# Reading a Two-Helix Binder Against an HxlR-Family Regulator

The site's one cysteine sits in a short loop, with an acidic residue before it and a proline after it. Around it lie greasy side chains and scattered charges, so a binder here has to satisfy both. The target is a transcriptional regulator of the HxlR family from Bacteroidota; such proteins typically bind DNA. The binder is a 70-residue minibinder.

Everything below, structures and changes in binding alike, is computed; none of it is measured.

Target sequence: MTTQENDILIECPKEYLLKLLTGKWKPCIFRYATQGPVRFGQMVKLLPEATRQGLTNALRELEESDILERRVIKLKPLHVEYHLTELGLEFIPIFKAIEALNLLPVRKNQPLHS

Starting design: SPSGLSPEEKEALVEELGPSFEKILRILERRALKKMKNKKEKKKAEKRYRKLRKKRLKEFKEFIRSLLNN

Here is the predicted structure of the unmutated complex.
Amino acid sequence: MTTQENDILIECPKEYLLKLLTGKWKPCIFRYATQGPVRFGQMVKLLPEATRQGLTNALRELEESDILERRVIKLKPLHVEYHLTELGLEFIPIFKAIEALNLLPVRKNQPLHS
Amino acid sequence: SPSGLSPEEKEALVEELGPSFEKILRILERRALKKMKNKKEKKKAEKRYRKLRKKRLKEFKEFIRSLLNN
Repeated sequence: MTTQENDILIECPKEYLLKLLTGKWKPCIFRYATQGPVRFGQMVKLLPEATRQGLTNALRELEESDILERRVIKLKPLHVEYHLTELGLEFIPIFKAIEALNLLPVRKNQPLHS
Repeated sequence: SPSGLSPEEKEALVEELGPSFEKILRILERRALKKMKNKKEKKKAEKRYRKLRKKRLKEFKEFIRSLLNN
């Protein structure tokens, strides 16, 4: 089996965008991440409707897709931040355009910005 | 839902987002190439990725136009 089929699986950026935009909490987390590094505890406070498991899953998915990078800042007490990656930064203009035109396919959450 | 943008504004937005999408494609290409061990395999993939990038950029622009015209 050659690696060429994996090469052709350069992830279609349209599918990447849809995954980012259609996850239950991922769009909100991404939006906060455009303003600076985010922490789990911060997301719990800012997204009180989300379960802890839901936020954990969303952060893991953003990390696995290389949109966010998990950084351990210190161990005692444990301080972990999630930062936008090079890839994540390049999605910002596209995300903002879609958000401004009210084209988010999953949730059009008005309270965070209007 | 309709964007309310003029045809000129719609095309300006497509042109504005194109470079961002192309940078995304180049990052993904770089990641895929980094995983390859064979120099001949890398050169072959680079040629394929250039063709694929052009195709994906056209597809992205059509996708954005479709969103703006709904």

## The site and the two helices

The cysteine is C12, in the loop D7 to C12. Beside it run target helices carrying P13, K14 and L17, then E86, L87, E90, F91, P93, I94 and A97, with L103 and L104 in a loop beyond. Binder helix 1 supplies L17, S20, F21, K23, I24, I27, L28, R30 and R31; helix 2 supplies Y49, R56, F60 and F63. Both chains have an L17, so watch whose is meant.

Each candidate alters the working design, the best found so far. Try to guess each outcome before reading it.

## The cysteine loop and the edges of helix 1

The first candidate is R56→I. In helix 2, R56 lies against the target's C12. The substitution is predicted to impair binding, and the working design stays. I56 touches the target's I10 instead. A likely reason is that isoleucine gives up arginine's charge and polarity beside a loop that contains E11.

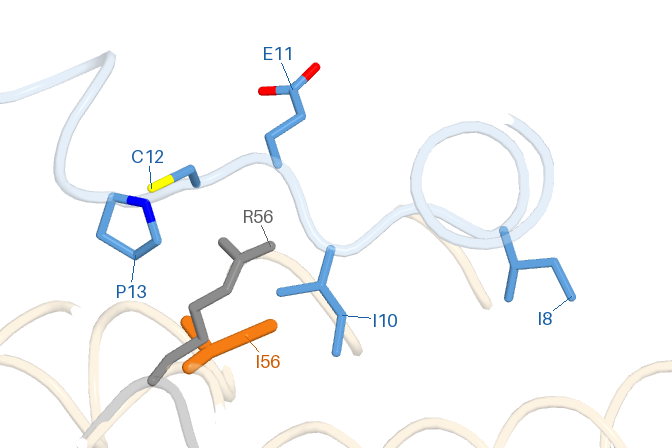
R56→I in close-up, with the old side chain gray, the new one orange and the target's I8, I10, E11, C12 and P13 blue. Dashes in these pictures mark polar contacts in a single prediction; some don't hold up in repeat predictions, and the text doesn't count them.

Next comes L17→S/E29→I, both in helix 1. L17 sits among the target's P93, I94 and A97, while E29 touches I10. The predicted effect is strongly negative, and the pair is dropped. S17 keeps only a faint contact with I94; I29 still meets I10. Small, polar serine probably fills the greasy patch poorly, though the pair was not separated.

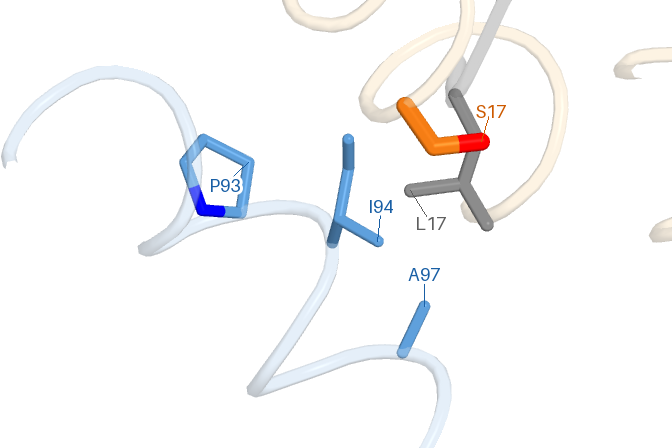
L17→S beside the target's P93, I94 and A97.

R56→M returns to the arginine next to C12, this time with a long, flexible, uncharged side chain. This candidate is much less likely to bind, by the model, so R56 remains. M56 reaches the target's I10 and P13. Extra greasy contact evidently does not compensate, which again suggests that arginine's polar character matters.

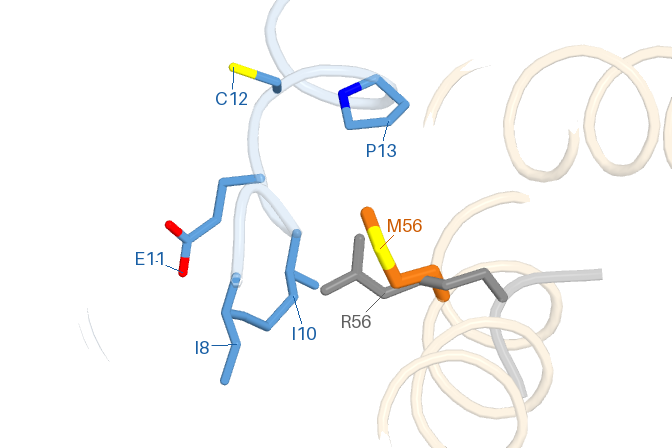
R56→M beside the target's I8, I10, E11, C12 and P13.

L52→F enlarges a helix 2 side chain that has only a marginal contact with the target's I10. Predicted binding is essentially unchanged, and the substitution is not carried forward. F52 makes no lasting contact of its own, so its added bulk seems to find nothing to hold.

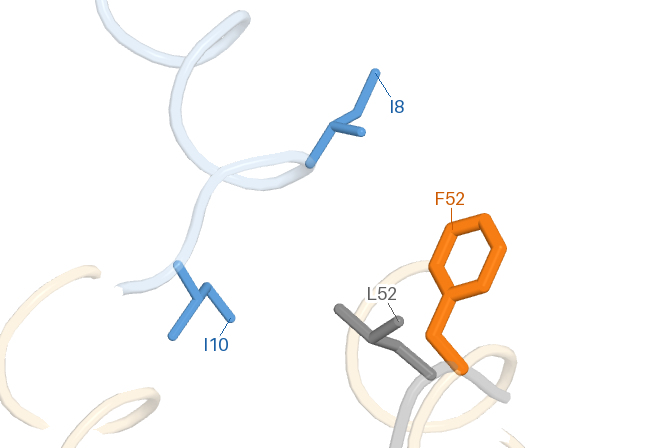
L52→F near the target's I8 and I10.

## The greasy groove of helix 1

I24→M changes a residue in the middle of helix 1, where I24 touches the target's P13, L87, E90 and F91. The substitution is predicted to improve binding, and M24 joins the working design. It keeps L87, E90 and F91, and exchanges P13 for Y16. Methionine's longer, more flexible side chain may suit this mixed surface better.

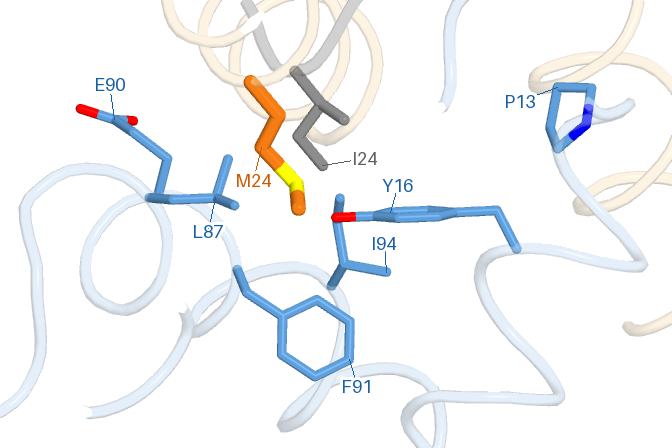
I24→M beside the target's P13, Y16, L87, E90, F91 and I94.

I27→H/R56→Y tests both helices at once. I27 rests on the target's E86 and L87. In the working design, R56 hydrogen-bonds through its side chain to the backbone of L9, I10 and E11, and also touches C12 and P13. Binding is predicted to suffer badly, and the pair is rejected. The model cannot place either new side chain dependably, so there are no contacts to explain the loss.

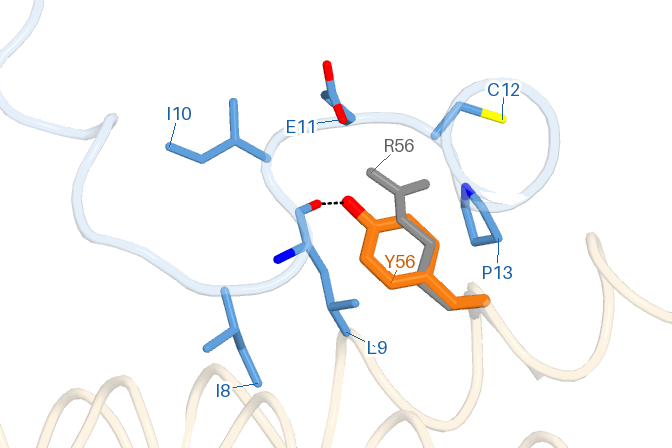
R56→Y beside the target's I8, L9, I10, E11, C12 and P13.

K23→E/I27→M keeps to helix 1. K23 lies against the target's E90, and I27 against E86 and L87. The model expects much weaker binding, and neither substitution is kept. E23 still sits by E90, while M27 touches E86, L87 and E90; the salt bridge from binder R30 to E86 disappears. Placing one acid against another is a plausible cost, but the share owed to M27 is unknown.

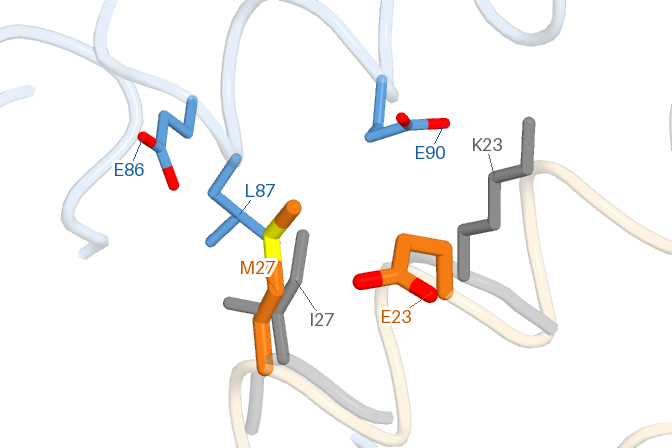
K23→E and I27→M beside the target's E86, L87 and E90.

R30→Q removes the positive charge that forms a salt bridge with the target's E86. By the model, the candidate is about as likely to bind as before, and R30 stays. Q30 has no steady contact with the target. This salt bridge therefore appears to add little, perhaps because it lies at a watery edge.

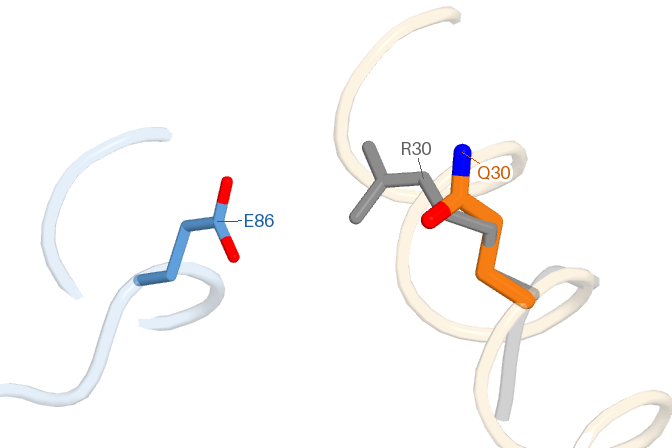
R30→Q beside the target's E86.

K23→R/M24→I pairs a swap of one positive residue for another with a return to the original isoleucine. K23 touches the target's E90; M24 touches Y16, L87, E90 and F91. The predicted effect is negative, and the working design is unchanged. R23 gains a salt bridge with E90, but I24 loses Y16. That fits the earlier gain from methionine, although the two substitutions arrive together.

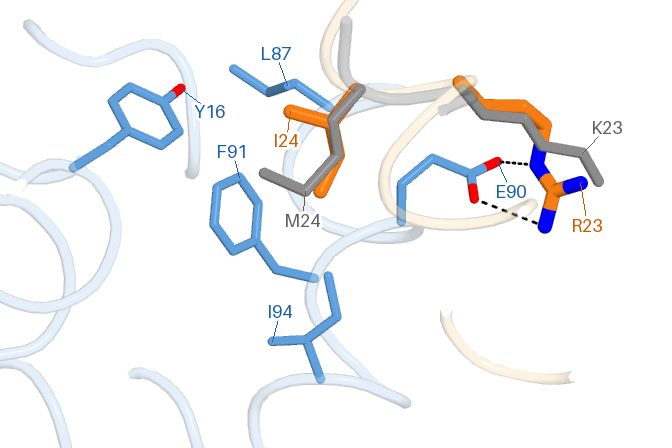
K23→R and M24→I beside the target's Y16, L87, E90, F91 and I94.

## The helix 2 face and the far loop

N38→S/Y49→N alters the turn between the helices and the start of helix 2. N38 has no steady target contact; Y49 rests on the target's L9. This candidate is less likely to bind, by the model, and is set aside. Neither new residue holds the target, and the whole binder shifts in its predicted position. Losing tyrosine's aromatic ring beside L9 may contribute.

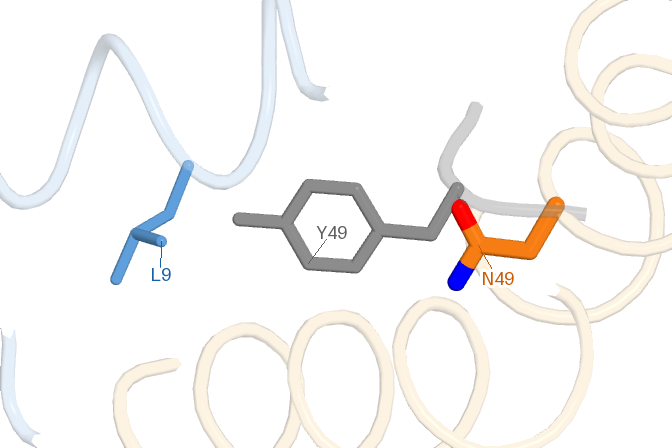
Y49→N beside the target's L9.

L28→K/F63→L changes one residue in each helix. L28 touches the target's I8 and L87, and F63 touches K14 and L17. Binding is predicted to improve, so both substitutions enter the working design. K28 keeps I8 and L87 and adds L9; L63 meets P13 and K14, and binder L67 now reaches L104. Lysine may benefit from the acidic residues nearby, but the contacts do not show which substitution matters more.

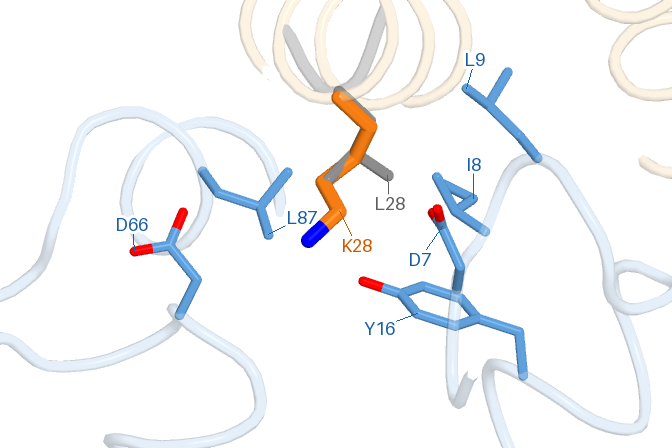
L28→K beside the target's D7, I8, L9, Y16, D66 and L87.

F60→S/L67→F works along helix 2. F60 lies among the target's P13, L17 and I94, and L67 against L103 and L104. The predicted effect is negative and large, and the pair is refused. S60 keeps only P13, while F67 leaves both loop leucines for I98. Loss of greasy surface at position 60 is a reasonable suspect, with position 67 possibly adding to it.

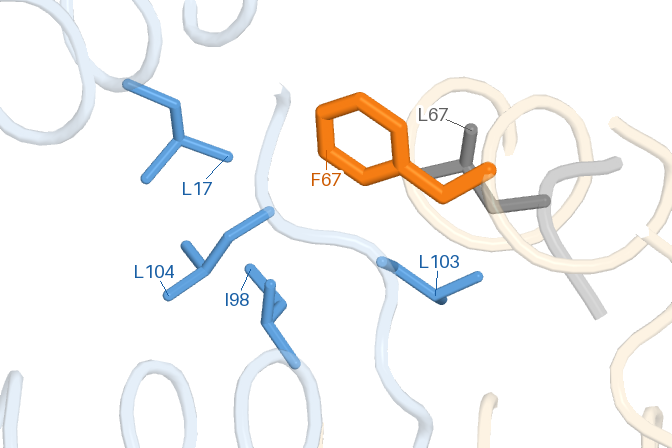
L67→F beside the target's L17, I98, L103 and L104.

R56→M/L67→Y combines two positions already met. R56 hydrogen-bonds to the loop backbone, and L67 covers the target's L103 and L104. The model predicts weaker binding, and the working design holds. M56 touches only I8, and Y67 keeps only L103. Methionine cannot replace arginine's side-chain hydrogen bonds, a probable part of the loss.

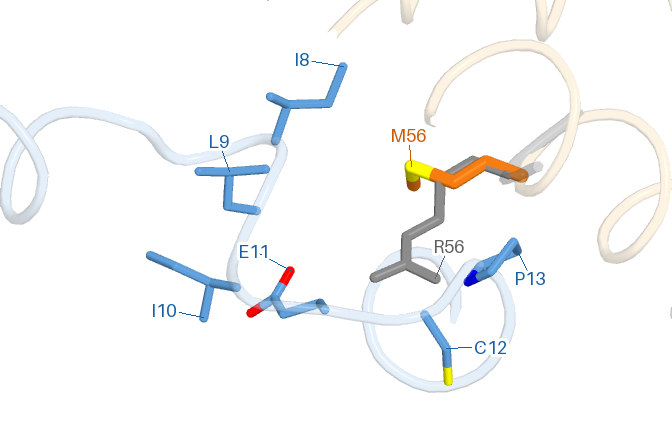
R56→M beside the target's I8, L9, I10, E11, C12 and P13.

R31→I/L67→R removes a positive charge from helix 1 and adds one to helix 2. R31 forms a salt bridge with the target's D66; L67 sits on L103 and L104. The pair is predicted to impair binding and goes no further. Neither new side chain keeps a steady contact, though binder K28 picks up a salt bridge with D66. A charged residue is probably a poor match for two leucines.

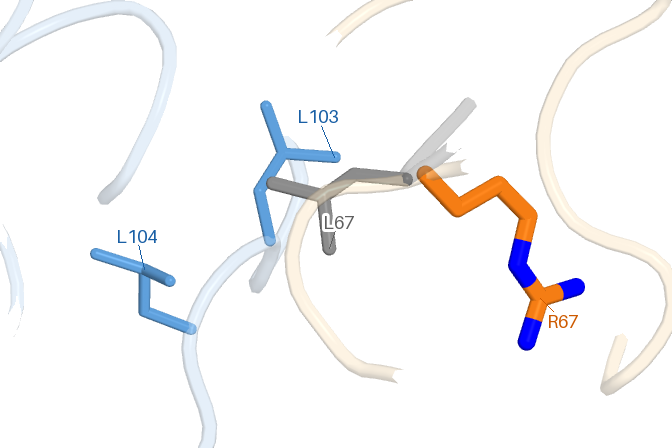
L67→R beside the target's L103 and L104.

## Back along helix 1

I27→V/E29→P trims one side chain and puts a proline inside the helix. I27 touches the target's E86 and L87, and E29 just reaches L9. Predicted binding falls sharply, and the pair is discarded. V27 keeps both its contacts, and P29 gains I8 and L9. Since proline disrupts helices, it is the likelier culprit, but the pair leaves this unproven.

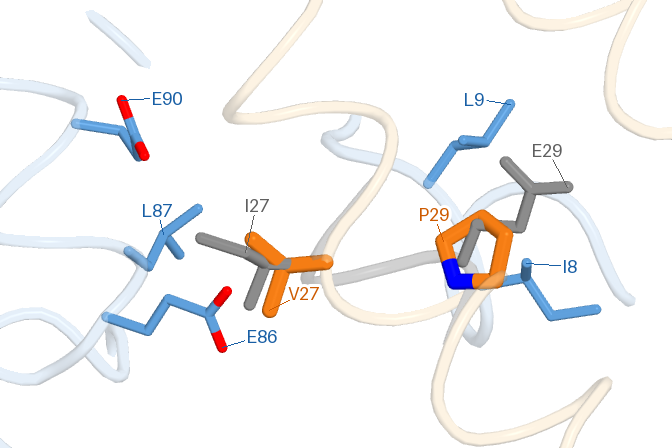
I27→V and E29→P beside the target's I8, L9, E86, L87 and E90.

E16→Y puts an aromatic ring near the start of helix 1, where E16 has no steady contact with the target. The model sees no real difference in binding, and E16 is retained. Y16 does touch the target's P93, yet that added contact appears to be worth little.

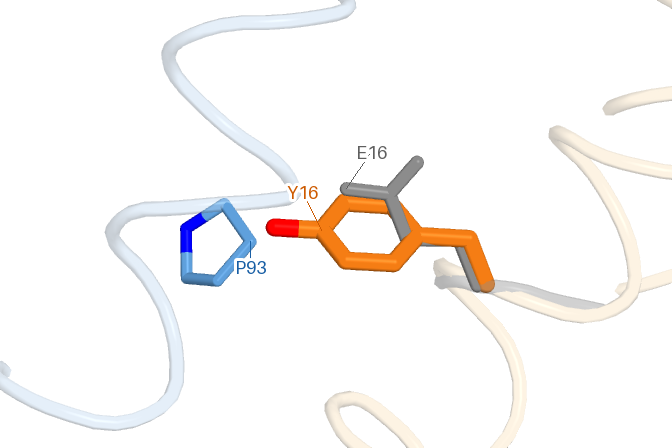
E16→Y beside the target's P93.

## The best design

The best design overall carries I24→M, L28→K and F63→L, and is otherwise the starting design. It is predicted to bind far better than the start.

Final design: SPSGLSPEEKEALVEELGPSFEKMLRIKERRALKKMKNKKEKKKAEKRYRKLRKKRLKEFKELIRSLLNN

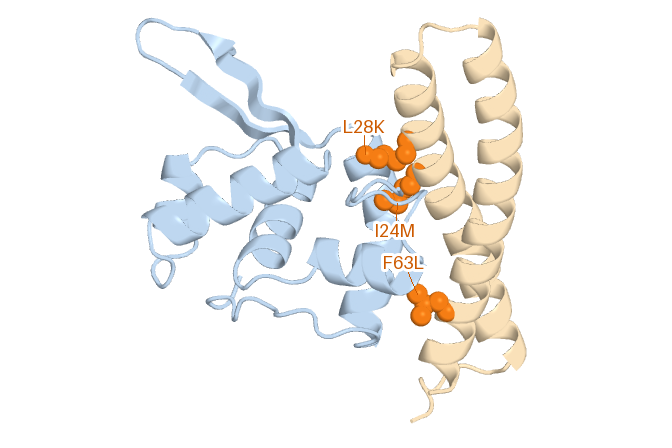
The whole final complex, target pale blue and binder pale orange, with the side chains that differ from the start as orange spheres.

## What this target wants from a binder

The predictions favor a greasy helix 1 face with positive charges around it. Position 24 does best with methionine against the target's L87, E90 and F91. Leucine at 17 and isoleucine at 27 look worth keeping, though every replacement there came with a partner. Position 23 favors a positive residue facing E90, with the same caution. Lysine at 28 belongs to an improved pair.

On helix 2, arginine at 56 has the firmest support: isoleucine and methionine each fail there alone. It suits the cysteine loop because it can hydrogen-bond to the backbone while lying along C12 and P13. Phenylalanine at 60 and leucine at 67 appear to want greasy surroundings, and tyrosine at 49 seems useful against L9, but all three were tested only in pairs. Leucine at 63 came in with K28.

The predictions advise against uncharged replacements at 56, and more tentatively against an acid facing E90, a proline within helix 1, or a polar residue where the target offers leucines and prolines. They also warn against counting contacts: losing the salt bridge at 30 or gaining a ring at 16 leaves predicted binding about where it was.